A binder for this target has to cover a mostly greasy surface without ignoring the polar groups around it. The target is a DNA binding domain protein of the excisionase family from Caldicellulosiruptor, and the sequence shown may be one domain of it. At the site, helices present Leu26, Leu27, Leu33, Trp60 and Leu63, while loops add Val29, Pro67, Ile69 and Ile71. Lys25, Glu61 and Lys64 bring charge, and Gly28 leaves the backbone easy to reach. Greasy side chains can bury the first group, but charge and backbone polar groups need partners of their own.

Target sequence: MEIINLQKQREKIKRATYSIEEVAKLLGVSYKLASKLVHSKGFPKIQIGRRILIPKDLFWEWLKNNPEIKI

The binder is a nanobody, a single antibody domain that makes contact mainly through three loops, CDR1, CDR2 and CDR3. Its residues are numbered sequentially along the chain, not by an antibody scheme. Both the structures and the effects on binding described here were computed, and none has been tested by experiment.

Starting nanobody: QVQLVQSGGGLVQAGGSLRLSCAASVRISSLLRMGWYRQAPGKQRELVADINFLRITNYADSGKGRFTISRDNAKNTVYLQMNRLKPEDTAVYYCHAMRMYDPDNRAWGQGTQVTVSS

Predicted starting complex, target first:
Amino acid sequence: MEIINLQKQREKIKRATYSIEEVAKLLGVSYKLASKLVHSKGFPKIQIGRRILIPKDLFWEWLKNNPEIKI
Amino acid sequence: QVQLVQSGGGLVQAGGSLRLSCAASVRISSLLRMGWYRQAPGKQRELVADINFLRITNYADSGKGRFTISRDNAKNTVYLQMNRLKPEDTAVYYCHAMRMYDPDNRAWGQGTQVTVSS
């Protein structure tokens, strides 16, 4: 039961988050520029192991609240 | 749901200029990216230029240095300034927009013919 719950939780997180590469594709920018954005102060991200994940809902809310960010 | 209304275009001699306009039915500050594709007879639709909500621009090589994309949030409109036009630029130009939260479901304008005569 505990192993099954962890697998379902990981799958839910995977469907609920973007990678940095996916953010780059969405914005139409290079990976380097997307990574700079993701590492900026206040950008919504979580770290699971060595990976940085961007919660989809928080990403869109952050974009709406930060329409004048210059990179 | 997002409606895009294009204007501009027409017939122009080589070396001339045209400005295309694309007005959105929603605030363009709420759209992830907007821009133009074009399609000449017998060819695949290709990107010309787009601009995202952060004003970062992306240009295809065919128009780089001659075309400038810009946005005017107050007029809710994106513009494509096309200078030094060539006969090879003759195509139907389609405005597009990518929405936040649903980026895979793009909106498209009705198309604007641009014809560049020799």

This first parent sequence had no reliably modelled placement on the target, so its contacts could not be read. Each variant below was compared with the parent sequence of the moment, which was replaced only when a variant was predicted to bind better.

The first variant carried L32F/Y101R, one change in CDR1 and one in CDR3. Neither Leu32 nor Tyr101 had a contact that could be trusted. Predicted affinity was lower, and the parent sequence stayed. The new Phe32 and Arg101 had no dependable placement either. Arg101 may have been unwelcome because it adds positive charge facing a lysine-rich target.

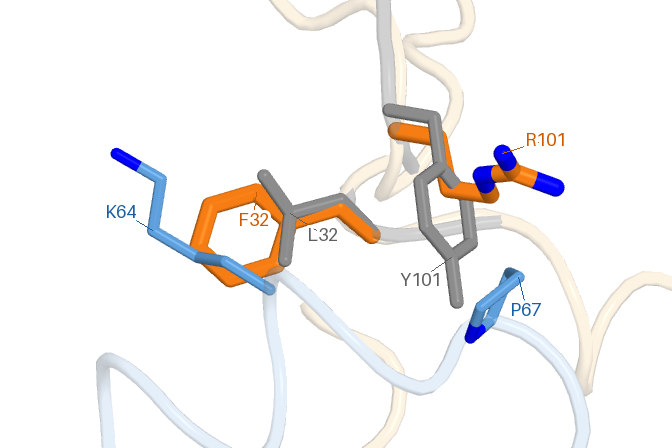
L32F/Y101R, with the old side chains in gray, the new ones in orange and target residues Lys64 and Pro67 in blue; the old binder is laid onto the new pose. Only one of the repeated predictions is pictured each time, with dashes for its possible hydrogen bonds; only those that persist from model to model count as bonds in the text.

Next came F53P/I56R, both in CDR2, where the parent's Phe53 and Ile56 again had no readable contacts. This variant also had lower predicted affinity and was set aside. Its pose remained uncertain. A plausible reason is that Arg56 put a charge where the target surface is largely greasy.

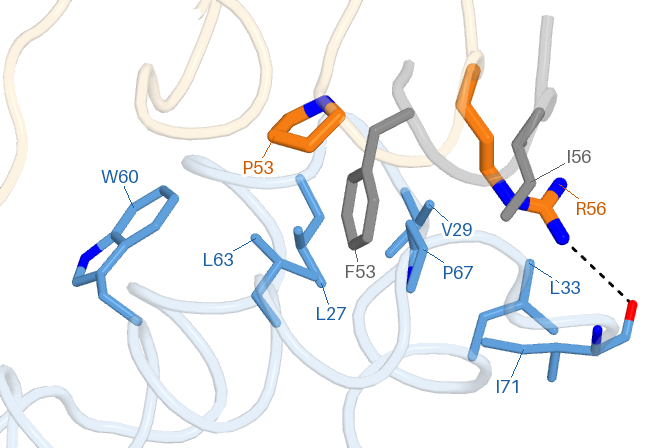
F53P/I56R near target residues Leu27, Val29, Leu33, Trp60, Leu63, Pro67 and Ile71.

In CDR3, M98I/Y101V replaced a long, flexible side chain and an aromatic one with two compact, branched ones. What Met98 and Tyr101 had touched was unknown. The model again put predicted affinity lower, so the parent was kept. No trustworthy contacts appeared for Ile98 or Val101, though the loss of tyrosine's ring and hydroxyl may have mattered.

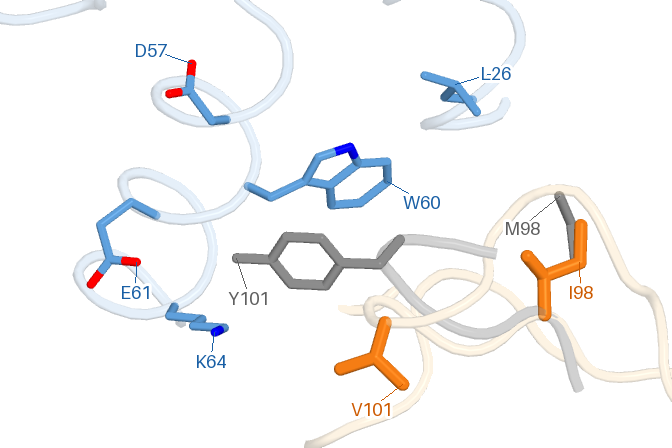
M98I/Y101V near target residues Leu26, Asp57, Trp60, Glu61 and Lys64.

The variant N52D/F53L returned to CDR2, giving position 52 a negative charge and position 53 a smaller greasy side chain. The parent's Asn52 and Phe53 had no established contacts. Lower predicted affinity was the result, and neither change was kept. With Asp52 and Leu53 also poorly placed, the contacts offer no explanation.

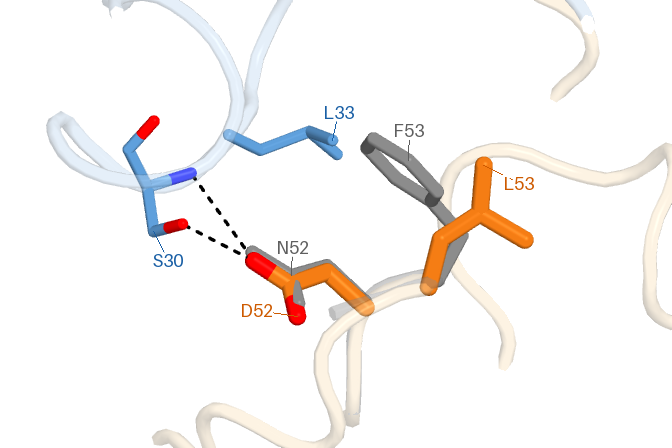
N52D/F53L near target residues Ser30 and Leu33, with the old binder laid onto the new pose.

N52P/T57G also altered CDR2, bringing in rigid proline and flexible glycine. As before, there were no dependable contacts for Asn52 or Thr57. This time predicted affinity was higher, and the double variant became the parent sequence. Gly57 now formed a backbone-to-backbone hydrogen bond with the target's Ile69, while Pro52 had no lasting contact. Changing the loop's flexibility may have helped it settle, but the two changes cannot be separated.

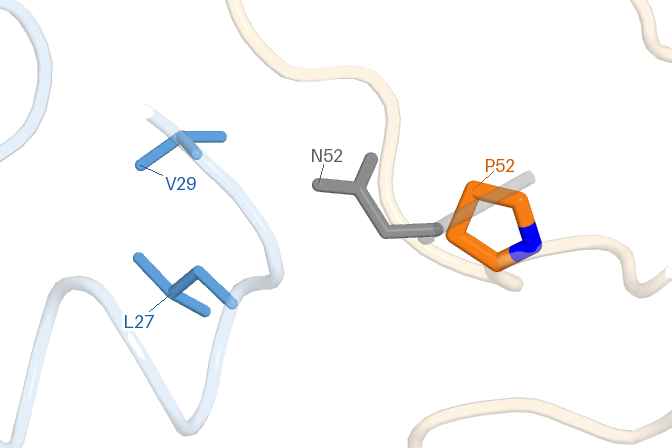
N52P near target residues Leu27 and Val29.

With a pose to read, R33F/Y59M could be judged against real contacts. The side chain of Arg33, in CDR1, hydrogen-bonded to the backbone of the target's Leu26 and Leu27; Tyr59, in CDR2, had no stable contact. Predicted affinity was lower, and the parent sequence stood. The pose became unreliable, perhaps because phenylalanine cannot replace arginine's hydrogen bonds, although Y59M may have contributed.

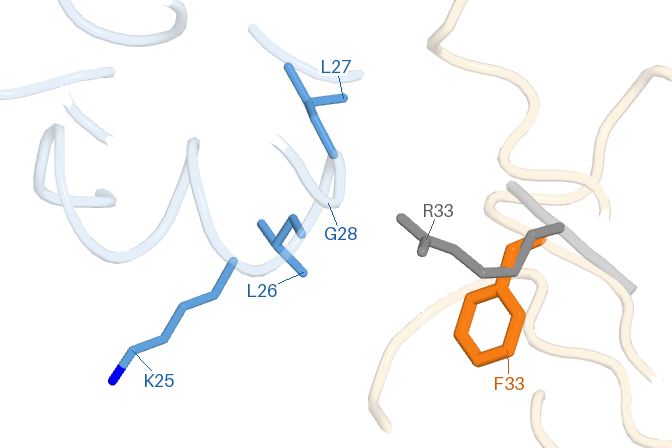
R33F near target residues Lys25, Leu26, Leu27 and Gly28, with the variant laid onto the earlier design's pose.

Two CDR3 changes followed, M100L/N105D. Met100 lay against the target's Trp60, whereas Asn105 made no consistent contact. Predicted affinity was much lower, so both were dropped. Neither Leu100 nor Asp105 could be placed with confidence. Leucine is also greasy, so lost greasiness does not explain the drop; its shorter reach is one possibility, and the new acid at 105 is another suspect.

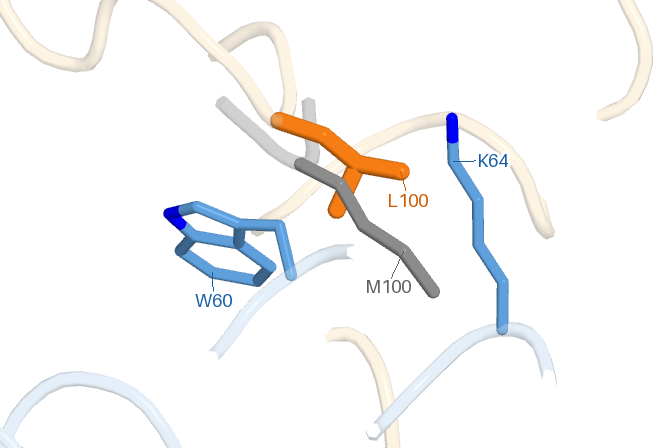
M100L near target residues Trp60 and Lys64.

L54F/R106E paired a larger greasy side chain in CDR2 with a reversal of charge in CDR3. Leu54 had packed against the target's Leu63, and Arg106 had no steady partner. Predicted affinity was higher, and both changes were carried forward. Phe54 reached Leu27, Leu63 and Pro67, which suggests that its greater size covered more of the greasy surface. Glu106 still had no steady contact, so its share of the gain is unknown.

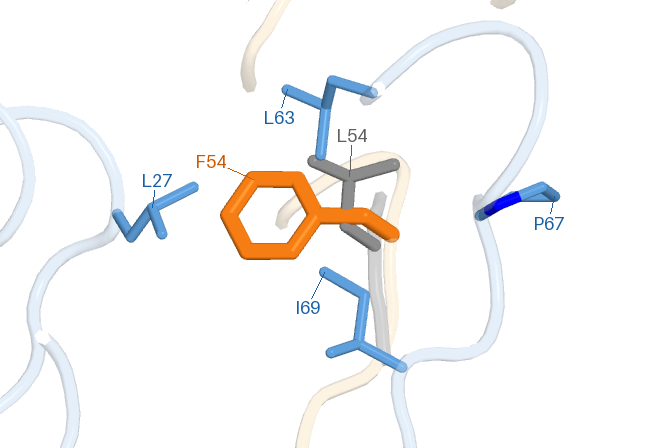
L54F near target residues Leu27, Leu63, Pro67 and Ile69.

R55Y/M100Y placed a tyrosine in each of two loops. Arg55 had been making backbone-to-backbone hydrogen bonds with the target's Pro67 and Ile69, and Met100 was still packed on Trp60. The variant's predicted affinity was much lower, leaving the parent unchanged. Neither tyrosine had a reliable placement. Tyr100 may have been too bulky or polar for methionine's place, but R55Y could equally have disturbed the loop.

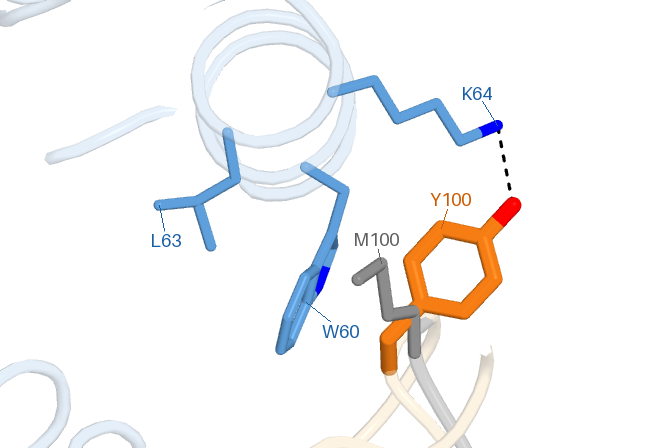
M100Y near target residues Trp60, Leu63 and Lys64.

R33W/F54Q changed a polar contact and a greasy one together. Arg33's side chain hydrogen-bonded to the backbone of Leu26, while Phe54 covered Leu27, Leu63 and Pro67. Much lower predicted affinity followed, and the parent remained in place. The variant had no dependable pose. Glutamine's polar side chain is a poor match for that greasy patch, though the loss of Arg33 may have done as much harm.

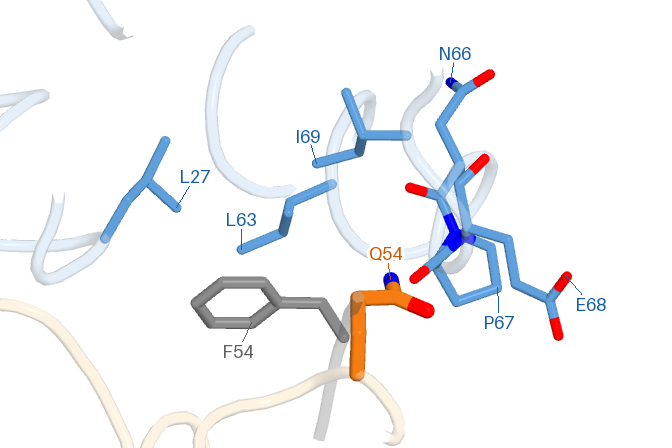
F54Q near target residues Leu27, Leu63, Asn66, Pro67, Glu68 and Ile69, with the variant laid onto the earlier design's pose.

P52N/F53M restored the original asparagine at 52 and put a flexible greasy side chain beside it. Pro52 had no steady contact, and Phe53 only grazed the target's Pro67. Predicted affinity was much higher, and this became the parent sequence. Asn52's side chain hydrogen-bonded to the backbone of Leu27, something proline's cannot do, and Met53 packed against Leu63 and Pro67.

The surroundings rearranged too. Arg33 now hydrogen-bonded to the backbone of Lys25 and packed on Leu27. Phe54 gained Ile69 but lost Pro67, and Arg55 lost its backbone bonds to Pro67 and Ile69. The gain therefore belongs to the pair and the new arrangement, not to either change alone.

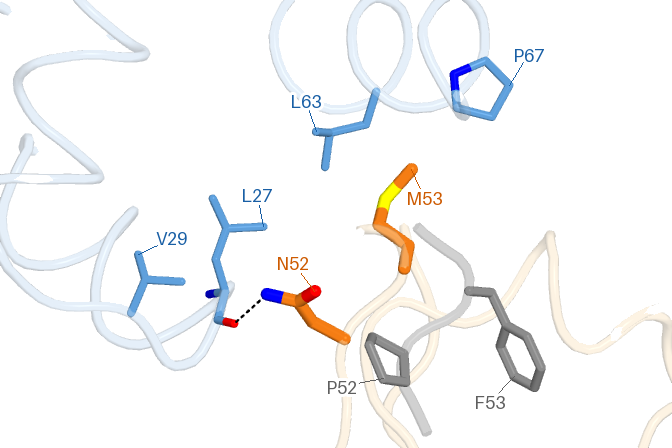
P52N/F53M near target residues Leu27, Val29, Leu63 and Pro67.

L32I/N52F tested a subtle change of shape in CDR1 alongside a large change in CDR2. Leu32 packed on the target's Leu26 and Trp60, and Asn52 held its hydrogen bond to the backbone of Leu27. Predicted affinity was much lower, so neither change was adopted. Ile32 kept both of leucine's contacts, while Phe52 packed on Leu27 and Leu63 instead of hydrogen bonding.

The binder also shifted. Met53 lost Pro67, and Phe54 lost Leu63 and Ile69. New contacts, from Arg55's side chain to the backbone of Pro67, from Met98 to Lys25 and from Tyr101's backbone to Tyr18, did not make up for this in the prediction. Phe52's bulk may have forced the shift.

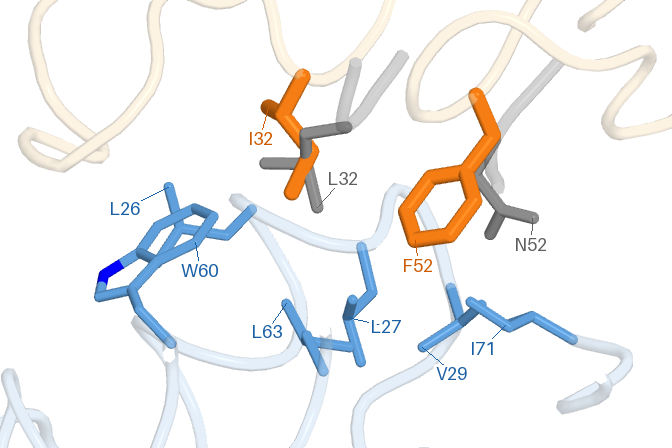
L32I/N52F near target residues Leu26, Leu27, Val29, Trp60, Leu63 and Ile71.

L32A/Y101I trimmed two side chains that shared Trp60. Leu32 touched Leu26 as well, and Tyr101 also hydrogen-bonded to Glu61. Predicted affinity was again much lower, and the parent sequence was retained. No reliable pose remained. Alanine covers less surface and isoleucine cannot hydrogen-bond through its side chain, so either change could have contributed.

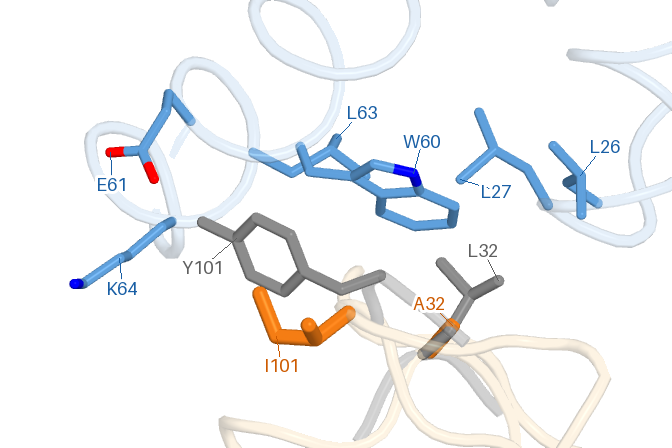
L32A/Y101I near target residues Leu26, Leu27, Trp60, Glu61, Leu63 and Lys64, with the variant laid onto the earlier design's pose.

Y101G/E106K removed one side chain and reversed the charge of another. Tyr101 had packed on Trp60 and hydrogen-bonded to Glu61; Glu106 had no steady contact. The predicted affinity came out much lower, and the parent stayed. Gly101 made only slight contact with Trp60, as expected without a side chain, and Lys106 found no steady partner.

Elsewhere, Leu32 gained Leu27, and Asn58's side chain hydrogen-bonded to the backbone of Gly28. Met53 lost Pro67, Phe54 lost Leu63 and Ile56 lost Val29. The part played by E106K remains open.

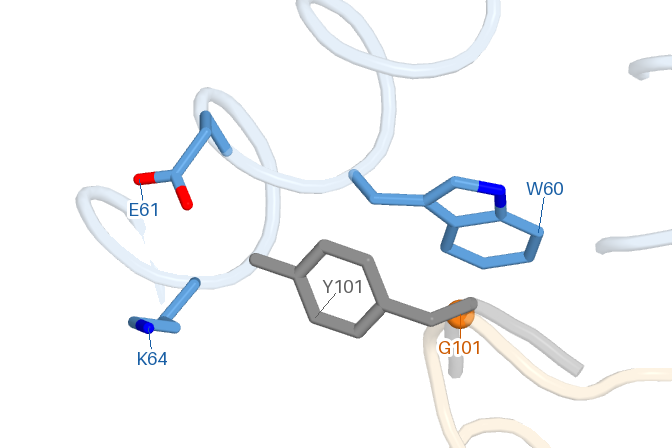
Y101G near target residues Trp60, Glu61 and Lys64.

L32I/R33Y changed neighbors in CDR1. Leu32 packed on Leu26 and Trp60, while Arg33 hydrogen-bonded to the backbone of Lys25 and lay against Leu27 and Gly28. Much lower predicted affinity ruled the pair out as a new parent. Neither residue had a trustworthy placement. Tyrosine can hydrogen-bond but lacks arginine's long, charged side chain, which may be why it was a poor substitute.

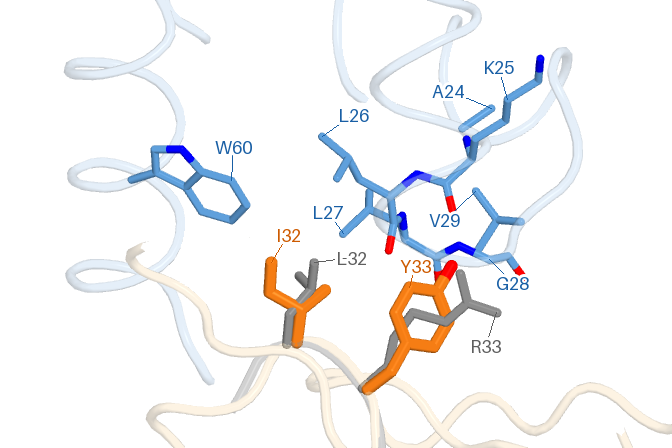
L32I/R33Y near target residues Ala24, Lys25, Leu26, Leu27, Gly28, Val29 and Trp60, with the variant laid onto the earlier design's pose.

R33G/N58Y took away Arg33's side chain, with the same contacts to Lys25, Leu27 and Gly28, and enlarged Asn58, which only skimmed Gly28. Here too, predicted affinity was much lower, and the parent was unchanged. The pose was no longer reliable. Glycine has no side chain to replace arginine's contacts, although the bulk of Tyr58 may also have interfered.

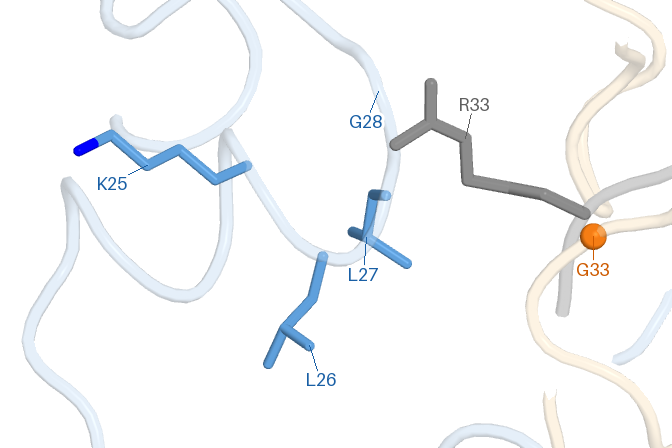
R33G near target residues Lys25, Leu26, Leu27 and Gly28.

R33I/F54L made one polar position greasy and one aromatic position smaller. Arg33 held its contacts with Lys25, Leu27 and Gly28, and Phe54 packed on Leu27, Leu63, Ile69 and Ile71. Predicted affinity fell to a much lower level, and the parent sequence was kept. Ile33 and Leu54 had no dependable contacts. Isoleucine cannot supply arginine's hydrogen bond, and leucine covers less surface than phenylalanine; their effects cannot be divided.

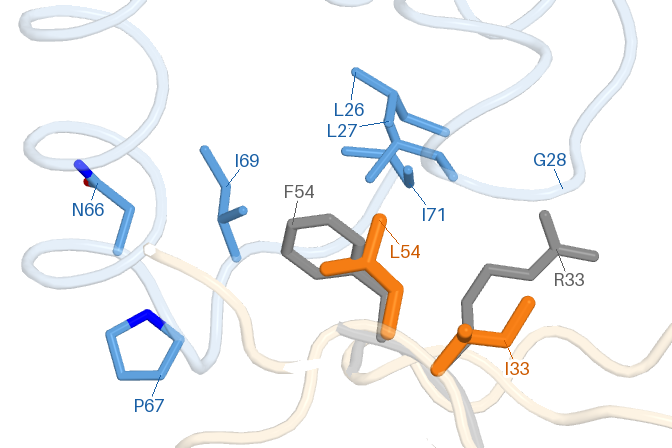
R33I/F54L near target residues Leu26, Leu27, Gly28, Asn66, Pro67, Ile69 and Ile71, with the variant laid onto the earlier design's pose.

L32M/Y101T again altered the two residues that met at Trp60, with Leu32 also on Leu26 and Tyr101 also bonded to Glu61. Predicted affinity was much lower, and neither change was retained. The pose was lost to confident modelling. Threonine keeps a hydroxyl but has no aromatic ring and a shorter reach, which may explain part of the result.

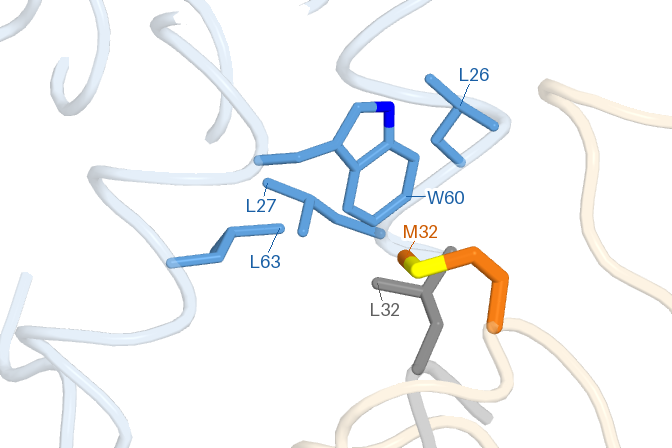
L32M near target residues Leu26, Leu27, Trp60 and Leu63.

F54W/N58S enlarged the aromatic side chain in CDR2 and shortened a polar one. Phe54 packed on Leu27, Leu63, Ile69 and Ile71, while Asn58 just brushed Gly28. Predicted affinity was essentially unchanged, so the parent sequence was kept. Trp54 touched Leu27, Leu37, Trp62, Leu63, Pro67, Glu68 and Ile69, and its side chain hydrogen-bonded to the backbone of Asn66. Ser58 still only brushed Gly28. Met53 lost Pro67 and Ile56 lost Ile71, which may have offset the new contacts.

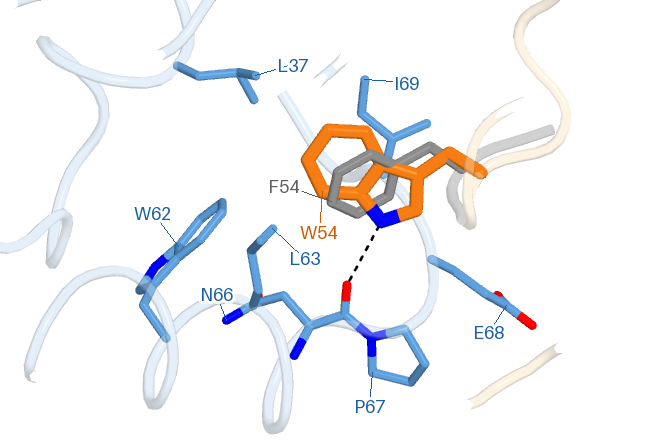
F54W near target residues Leu37, Trp62, Leu63, Asn66, Pro67, Glu68 and Ile69.

The best design overall was therefore the parent sequence set by P52N/F53M. It differs from the starting nanobody by F53M, L54F, T57G and R106E, with Asn52 back in its original place. Its predicted affinity was much higher than the start's, and its modelled interface is moderately confident.

Final nanobody: QVQLVQSGGGLVQAGGSLRLSCAASVRISSLLRMGWYRQAPGKQRELVADINMFRIGNYADSGKGRFTISRDNAKNTVYLQMNRLKPEDTAVYYCHAMRMYDPDNEAWGQGTQVTVSS

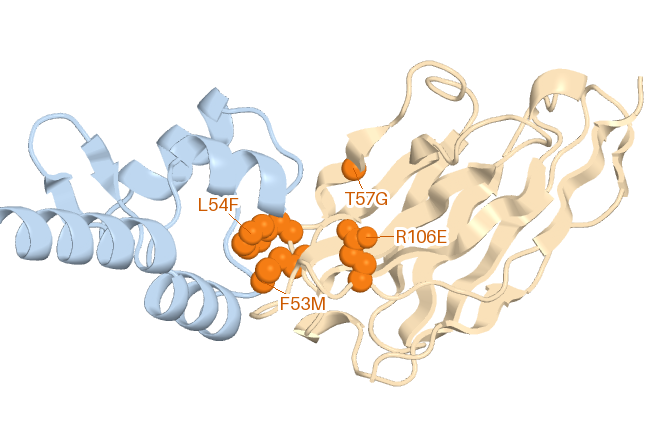
The whole final complex, with the target in pale blue, the binder in pale orange and the side chains that differ from the start as orange spheres.

The predictions favor a binder that matches this site's greasy surface and its polar edges at once. In CDR2, position 54 wants a large aromatic: phenylalanine came with a gain, tryptophan did about as well, and leucine and glutamine did worse in combined variants. Methionine at 53 and asparagine at 52 look like a good pair, one covering Leu63 and Pro67 and the other bonding to Leu27's backbone. Ile56 packs on Val29 and Ile71, and the one variant with arginine there did worse.

In CDR1, Arg33 seems the hardest to replace. Phenylalanine, tryptophan, tyrosine, glycine and isoleucine all accompanied losses, which favors a long, charged side chain that can reach the target's backbone. Leu32, against Leu26 and Trp60, also appears particular about shape, but every change there came with another.

In CDR3, Trp60 is the shared anchor, met by Met100, Tyr101 and Pro103. Position 101 favors tyrosine, whose ring packs on Trp60 while its side chain bonds to Glu61; arginine, valine, isoleucine, glycine and threonine all came with lower predictions. Methionine at 100 was favored over leucine and tyrosine, while Pro103 was never varied. Glu106 arrived with a gain and lysine there with a loss, but neither made steady contact, so any preference for negative charge is tentative.

What the predictions advise against is shrinking the side chains over Trp60, placing polar groups over the Leu27 and Leu63 patch, or giving up Arg33. Because the changes were made in pairs, testing them singly would be the best way to sharpen these lessons.